# Editing a minibinder against a phage XkdN-like protein

The target is a phage XkdN-like protein from Clostridia.

Target sequence: MAKIIDITDKLNFEQKPQIKIKDTVLTVNDEAVALLEILPKLNGNVTPETISDMCNILFDESEMQKLKKLKLNFEDFTTLVQSAVELVAGGEEPGETATLATT

Starting binder: SLNLFALFLESKRGFRIFVRFKFKAQLGLDDEEAERLAKEAIEVIKEEAGDSPAARGVIEYLEEYIREKREERRRN

Modelled complex:
Amino acid sequence: MAKIIDITDKLNFEQKPQIKIKDTVLTVNDEAVALLEILPKLNGNVTPETISDMCNILFDESEMQKLKKLKLNFEDFTTLVQSAVELVAGGEEPGETATLATT
Amino acid sequence: SLNLFALFLESKRGFRIFVRFKFKAQLGLDDEEAERLAKEAIEVIKEEAGDSPAARGVIEYLEEYIREKREERRRN
């Protein structure tokens, strides 16, 4: 007999992360499969080809159309891809700048 | 070969700094920043992942990068 467990209440289904560039907002694909495809590319040499491959994993077709309109140079394009990979890894450490009373 | 999946699970912050390091180091965009990031990643990974096999592997990789850059500067 197949075992069935319901884990819906254990999952968060949080909103996908986004990157803002001027007036443009890019939604980043943070699915687990995306991260698993990116990891081997980070383990190997990071080249223009692997950056392009990661970009295609991180942004779907509609986001790619927005990105192309920005006409980023290579340096800025790599910065965007780097930022998107970091974001998929759980984003930046929350800047808990508030020293609100814990004592 | 590094076990980056294990590092991600053990220290997300360490993993994110490692990513930034890889882009700076391997694209040659900023060697000085890459060395700074390598040192920062080592400290965060030690703090968050301790002495796990994945942490040791990544730390050794980063330490070798730092060593090679120090030797390169001394020769130049």
């Amino acid at each position: 007999m197949a075992k069935i467990i319901d884990i819906t209440d254990k999952l968060n289904f949080e909103q996908k992360p986004q990157i803002k560039i001027k007036d443009t907002v890019l939604t980043v694909n943070d699915e687990a499969v995306a991260l698993l495809e990116i990891l081997p590319k980070l383990n190997g040499n990071v080249t223009p080809e692997t950056i392009s491959d990661m970009c295609n994993i991180l942004f779907d077709e509609s986001e790619m159309q927005k990105l192309k309109k920005l006409k980023l140079n290579f340096e800025d394009f790599t910065t965007l891809v780097q930022s998107a990979v970091e974001l998929v890894a759980g984003g930046e450490e929350p800047g808990e700048t508030a020293t609100l009373a814990t004592t | 070969s590094l076990n980056l999946f294990a590092l991600f699970l053990e220290s997300k912050r360490g993993f994110r700094i490692f990513v930034r390091f890889k882009f700076k180091a391997q694209l040659g965009l900023d060697d000085e920043e890459a060395e700074r990031l390598a040192k920062e990643a080592i400290e965060v990974i030690k703090e968050e992942a301790g002495d796990s096999p994945a942490a040791r592997g990544v730390i050794e990789y980063l330490e070798e990068y730092i060593r090679e850059k120090r030797e390169e500067r001394r020769r130049n």

All structures and binding effects described here are computed predictions, not measurements.

1. Does K12R make the binder less sticky toward the target? No, it is predicted to be about equally sticky. The lysine, in the binder's second helix, only grazes target A89, whereas arginine hydrogen-bonds to that residue's backbone. The new bond brings no clear gain, so the starting binder remains the template, the best design so far and the basis of the next mutant.

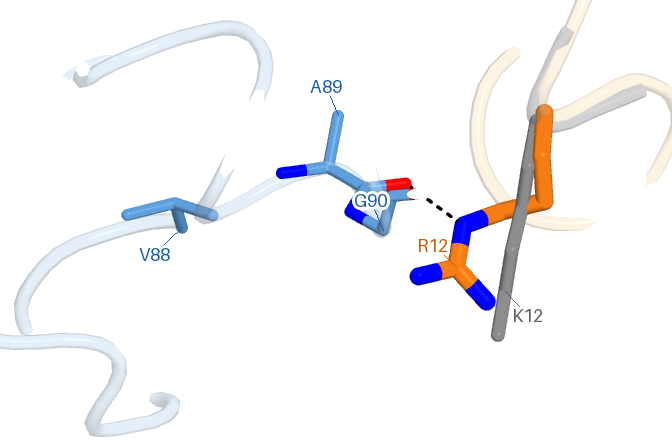
K12R beside target V88, A89 and G90, with the old side chain in gray, the new one in orange and the target's residues in blue. These views use one predicted model apiece and draw its polar contacts as dashes; the text goes by what most predictions agree on, which may be fewer bonds.

2. Does K22T weaken the interaction with the target? Yes, the predicted interaction is much weaker. In helix 2 of the template, K22 hydrogen-bonds to the backbone of target L42 and G44 and rests against target V46. Threonine keeps only the V46 contact, and binder Q26 also loses touch with target N45. The short side chain probably cannot reach the backbone groups that lysine does, and K22 stays.

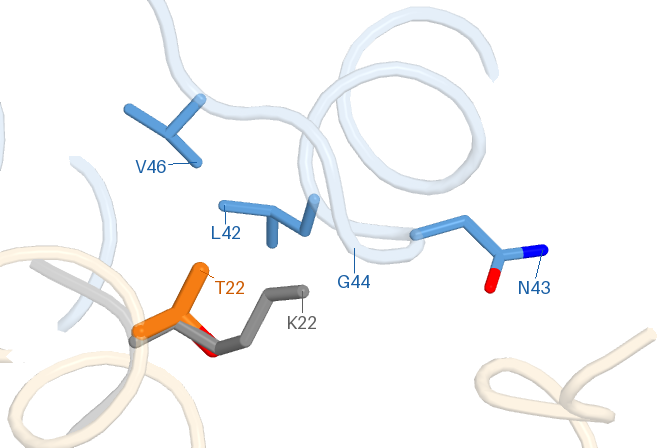
K22T with target L42, N43, G44 and V46.

3. Does K22E weaken or strengthen the binder's grip? It weakens the modelled grip. Glutamate lies against target L42 and manages a hydrogen bond to the target's G44 backbone, but the bond to L42 is gone. Nearby contacts rearrange, and binder Q26 loses its bond to target V46. A carboxylate accepts hydrogen bonds where lysine donates them, which may make it only a partial substitute. The edit is dropped.

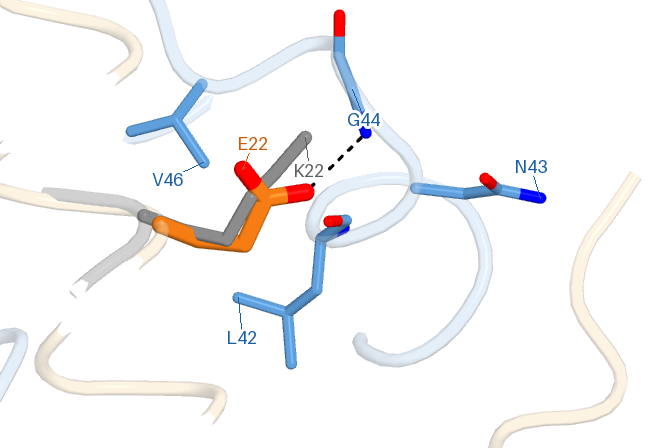
K22E with target L42, N43, G44 and V46.

4. Does F5L favour or disfavour binding? It is predicted to favour binding, and this mutant becomes the template. Both phenylalanine and leucine, in the binder's first helix, sit against target L36 and L39, so the contacts alone do not explain the gain. Perhaps a smaller, more flexible hydrophobic side chain settles more easily against these leucines than a flat ring does.

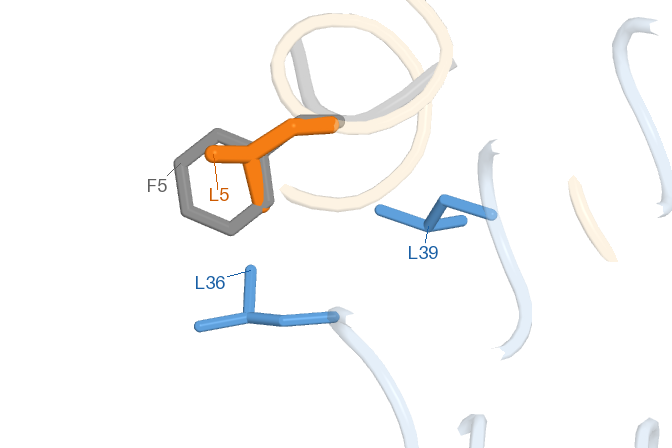
F5L beside target L36 and L39.

5. What's the verdict on K39L? Neutral, with predicted binding about the same. Binder position 39 lies in helix 3, and neither lysine nor leucine makes a lasting contact with the target from there. The added hydrophobic surface seems to have no partner, and the template keeps its lysine.

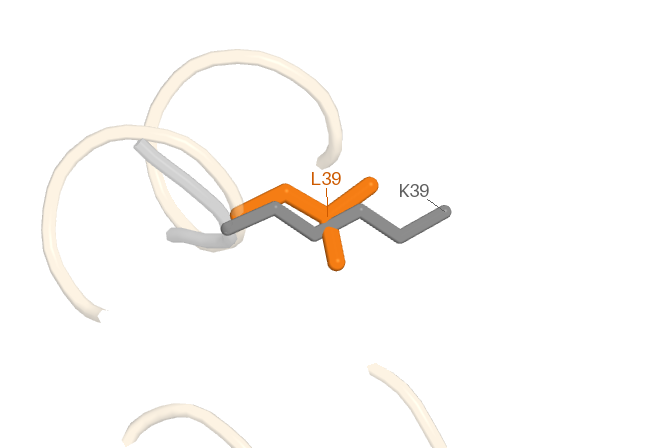
K39L on the binder, with no target residue close enough to draw.

6. Does the L5R mutant bind less or more avidly than the template? Less avidly, according to the prediction. Leucine touches both L36 and L39 of the target, while arginine holds on to L39 alone. Farther away, binder F23 loses its contact with target I51. A charged group is probably a poor match for this greasy patch, so L5 stays.

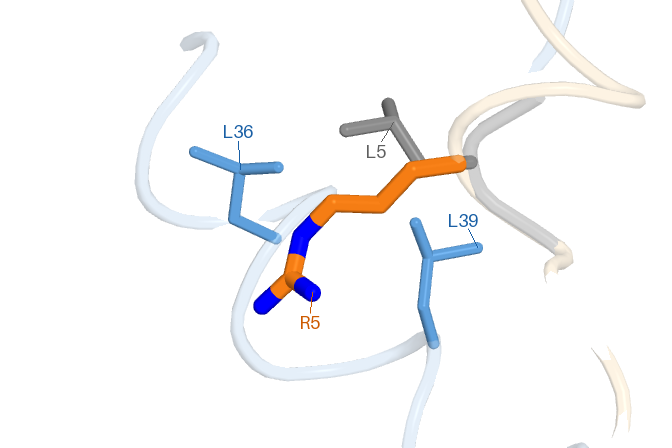
L5R beside target L36 and L39.

7. With F23T, does the binder become less sticky? Yes, it is computed to be less sticky. From helix 2, the phenylalanine ring nestles among target I51, M54, T78, V81 and Q82. Threonine trades all that packing for a hydrogen bond to Q82. The likely lesson is that a small polar group cannot replace a ring filling a largely hydrophobic pocket. F23 is retained.

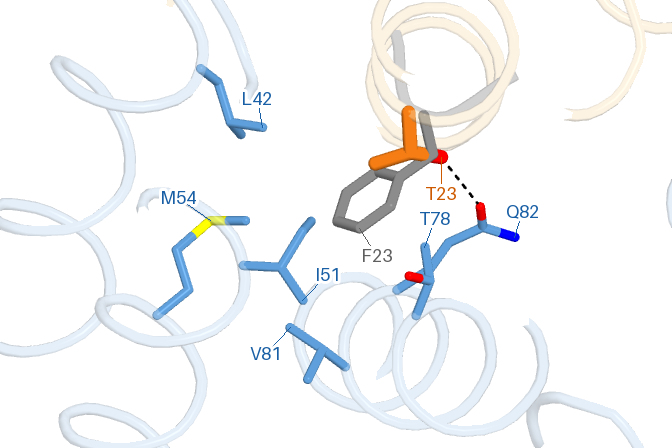
F23T among target L42, I51, M54, T78, V81 and Q82.

8. Does K12R weaken the interaction now that the template carries F5L? No, the predicted interaction is essentially unaffected. Once again, arginine turns a glancing contact with target A89 into a hydrogen bond to its backbone. That bond may do little more than replace one made with water, and the edit is not carried forward.

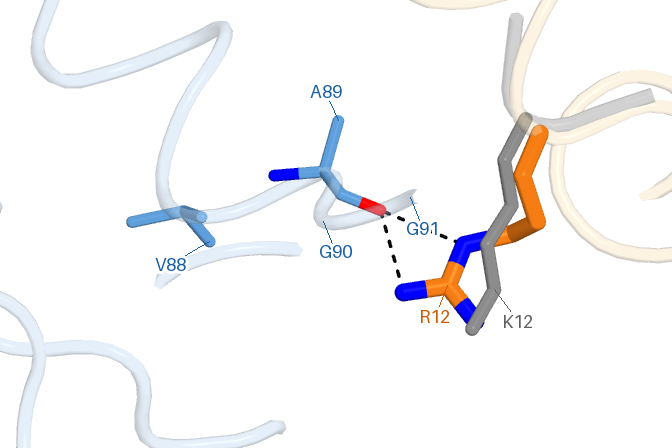
K12R with target V88, A89, G90 and G91.

9. Does R36L loosen or tighten the grip on the target? Neither, as the computed grip hardly changes. This helix 3 arginine only brushes T103, the target's last residue, and leucine has no consistent target contact. Binder R20 also stops packing against target E86, at no apparent cost. Position 36 looks peripheral, and the template is unchanged.

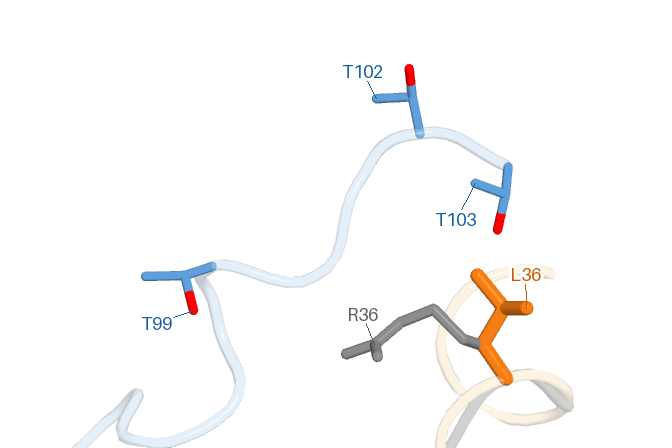
R36L near target T99, T102 and T103.

10. Is binding favoured or disfavoured by Q26D? It is favoured in the prediction, and the edit joins F5L in the template. Glutamine, in helix 2, lies against target N45 and V46 and hydrogen-bonds to the V46 backbone. Aspartate keeps both interactions with V46 but not the N45 contact, and binder L27 parts from target T78. No added contact explains the gain, though a shorter side chain may give up less freedom in bonding to this target loop.

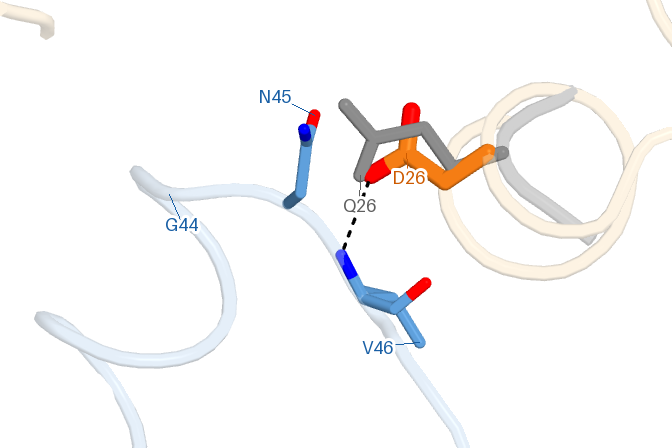
Q26D beside target G44, N45 and V46.

11. What's the verdict on F8I? Favourable: predicted binding improves. Phenylalanine in helix 1 contacts target L35 and A89, and isoleucine keeps both while adding target L39. A few contacts vanish elsewhere, including binder L4 with target N43 and binder L5 with target L36. The branched aliphatic side chain may simply fit the target's leucines better. The template now carries F5L+F8I+Q26D.

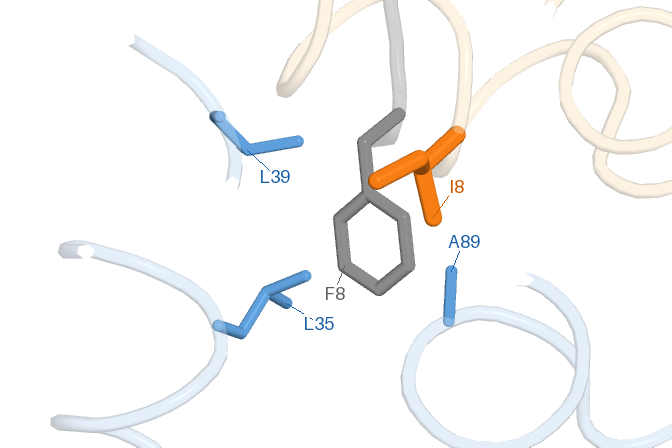
F8I with target L35, L39 and A89.

12. Does the D26E mutant bind less or more avidly than the template? It is expected to bind less avidly. In the current template, aspartate touches target N45 and V46 and bonds to the V46 backbone. Glutamate does the same, so the contacts do not separate them. Since glutamate and glutamine are both a carbon longer than aspartate and both fare worse, length probably matters more than charge. D26 stays.

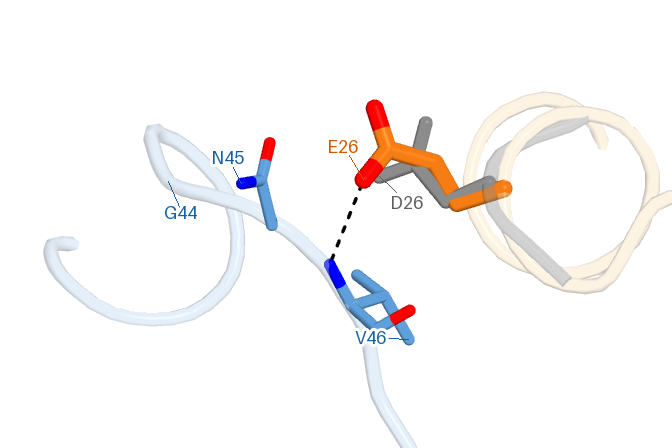
D26E beside target G44, N45 and V46.

13. Does L4D leave the binder less sticky toward the target? Yes, far less sticky in the prediction. Leucine in helix 1 covers target L39 and L42. Aspartate keeps L39 and hydrogen-bonds to target N43, but it loses L42, and the backbone of binder L2 loses its own bond to N43. Placing a charge against hydrophobic residues is probably costly, and contacts gained elsewhere do not make up for it. The edit is discarded.

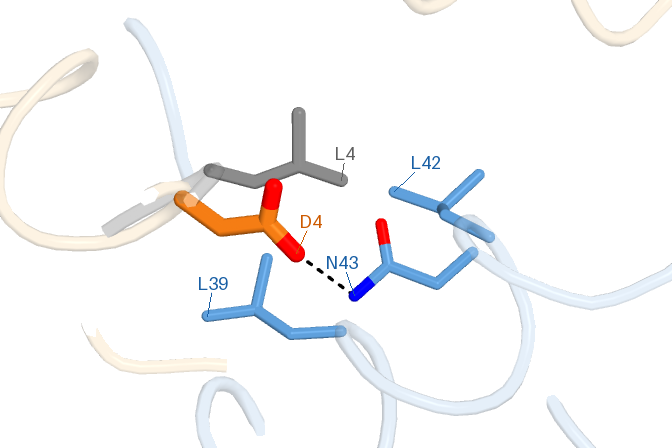
L4D with target L39, L42 and N43.

14. Does K24N weaken the interaction? No, the modelled interaction is much the same. Although position 24 is in the binder's second helix, neither side chain steadily engages the target. Elsewhere, binder R16 gains a hydrogen bond to the backbone of target G90, while binder R20 loses its salt bridge to target E86. These shifts may cancel or may both be minor, and K24 remains.

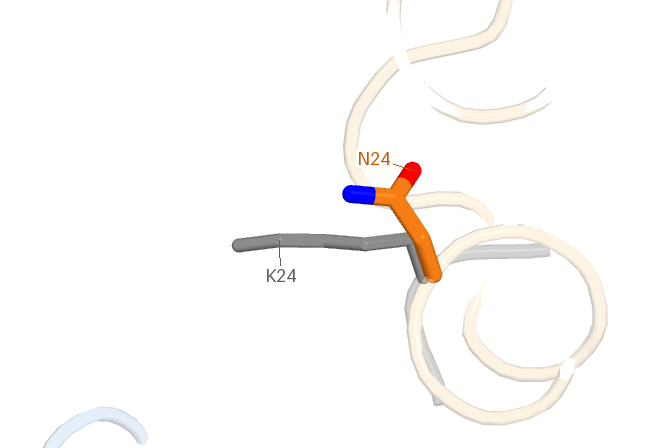
K24N on the binder, with no target residue near enough to show.

15. Does L4K weaken or strengthen the grip? It greatly weakens the predicted grip. Lysine leaves target L39 and L42 to lie against target N43 and hydrogen-bond with it, and binder L2 again loses its backbone bond to N43. With both charges faring so poorly, the position appears to need a hydrophobic side chain that leaves that bond undisturbed. L4 is kept.

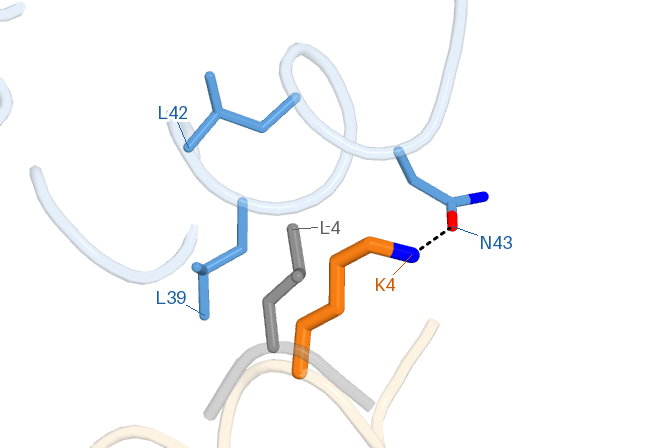
L4K with target L39, L42 and N43.

16. Does K22M favour or disfavour binding? It is predicted to disfavour binding strongly. Methionine has nearly the reach of lysine and rests on target G44 and V46, but it cannot donate hydrogen bonds to the backbone of target L42 and G44. Binder F23 also loses contact with target M54. This suggests that length is not enough and that lysine's amino group matters. The template keeps K22.

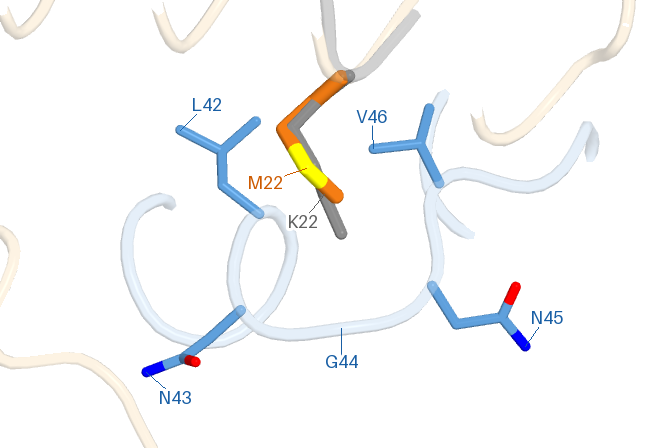
K22M alongside target L42, N43, G44, N45 and V46.

17. What's the verdict on V19A? Neutral, since computed binding is essentially unchanged. Valine in helix 2 contacts target V85 and E86, whereas alanine touches target L42. Binder K22 and F23 also pick up contacts with L42, so the interface may settle around the smaller side chain and offset the loss. With no clear gain, V19 stays.

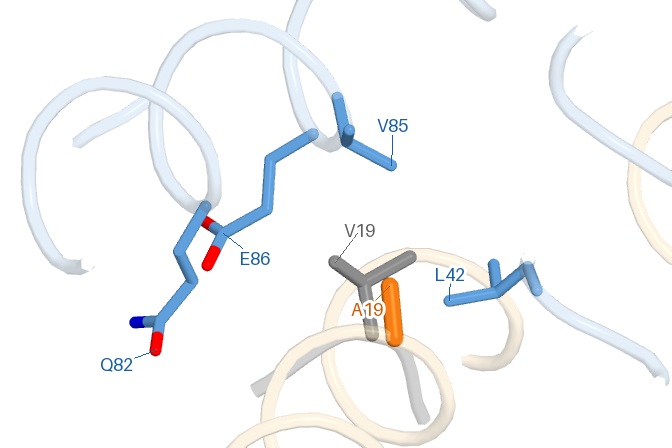
V19A among target L42, Q82, V85 and E86.

18. Does the R16L mutant bind less or more avidly than the template? About equally avidly, as modelled. Arginine in helix 2 leans on target E86 without forming a salt bridge, and leucine keeps that contact while adding target G91. Other contacts come and go around the interface. The positive charge seems dispensable here, but the edit is not adopted.

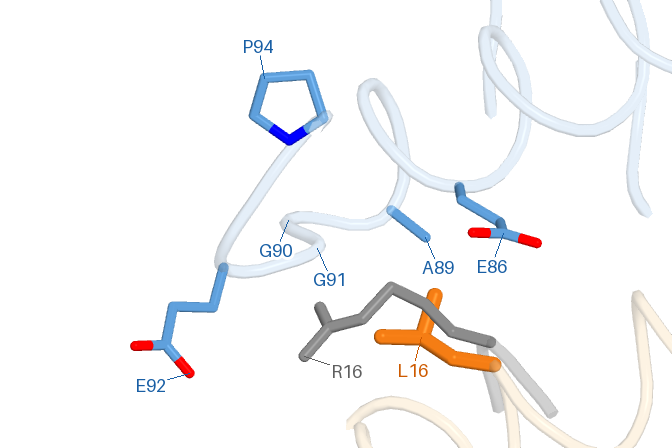
R16L near target E86, A89, G90, G91, E92 and P94.

19. With R13L, does the binder become less sticky? No, it is predicted to be about as sticky as before. This helix 2 arginine only skims target P94, and leucine finds no stable partner on the target. There seems to be little to lose or gain at this position, and the template stands.

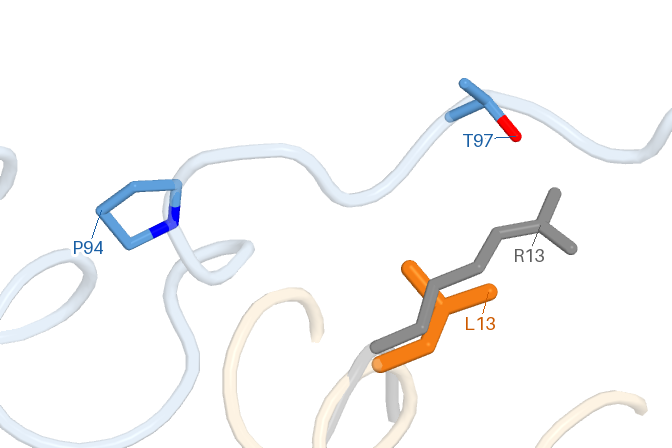
R13L near target P94 and T97.

The best design overall carries F5L+F8I+Q26D. It is predicted to bind far better than the starting binder, and its interface is modelled with confidence.

Final binder: SLNLLALILESKRGFRIFVRFKFKADLGLDDEEAERLAKEAIEVIKEEAGDSPAARGVIEYLEEYIREKREERRRN

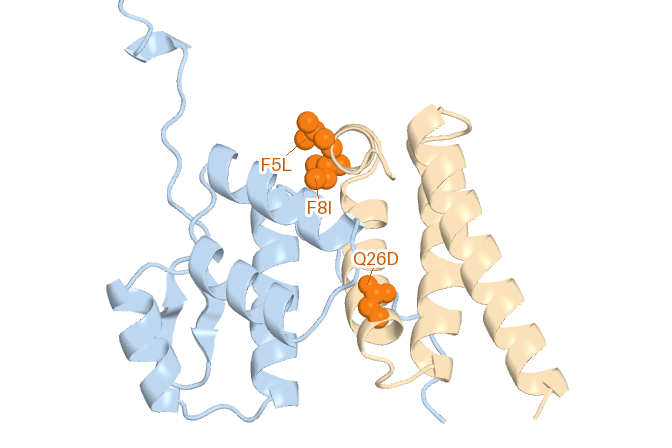
The final complex, with the target in pale blue, the binder in pale orange and the side chains changed by F5L+F8I+Q26D as orange spheres.

What does this target want from a binder? On helix 1, the predictions favour aliphatic side chains, with binder L4, L5 and I8 covering the patch formed by target L35, L39 and L42. Leucine at position 5 and isoleucine at position 8 each do better than phenylalanine. On helix 2, they favour keeping the large ring of F23 in the pocket around target I51, M54 and V81. Binder F15 and L27 add hydrophobic contacts, and binder R20 forms salt bridges with target E86 and E96, though no edit tests these positions.

Along the target's L42 to V46 stretch, the predictions favour particular hydrogen-bond partners for the backbone: a long donor, lysine, at binder position 22 and a short acceptor, aspartate, at 26. They argue against charge at position 4, arginine at 5, replacing K22, a small polar residue at 23 and a longer side chain at 26. The edits tried at binder positions 12, 13, 16, 19, 24, 36 and 39 make little predicted difference, and an extra hydrogen bond alone is no reason to expect tighter binding.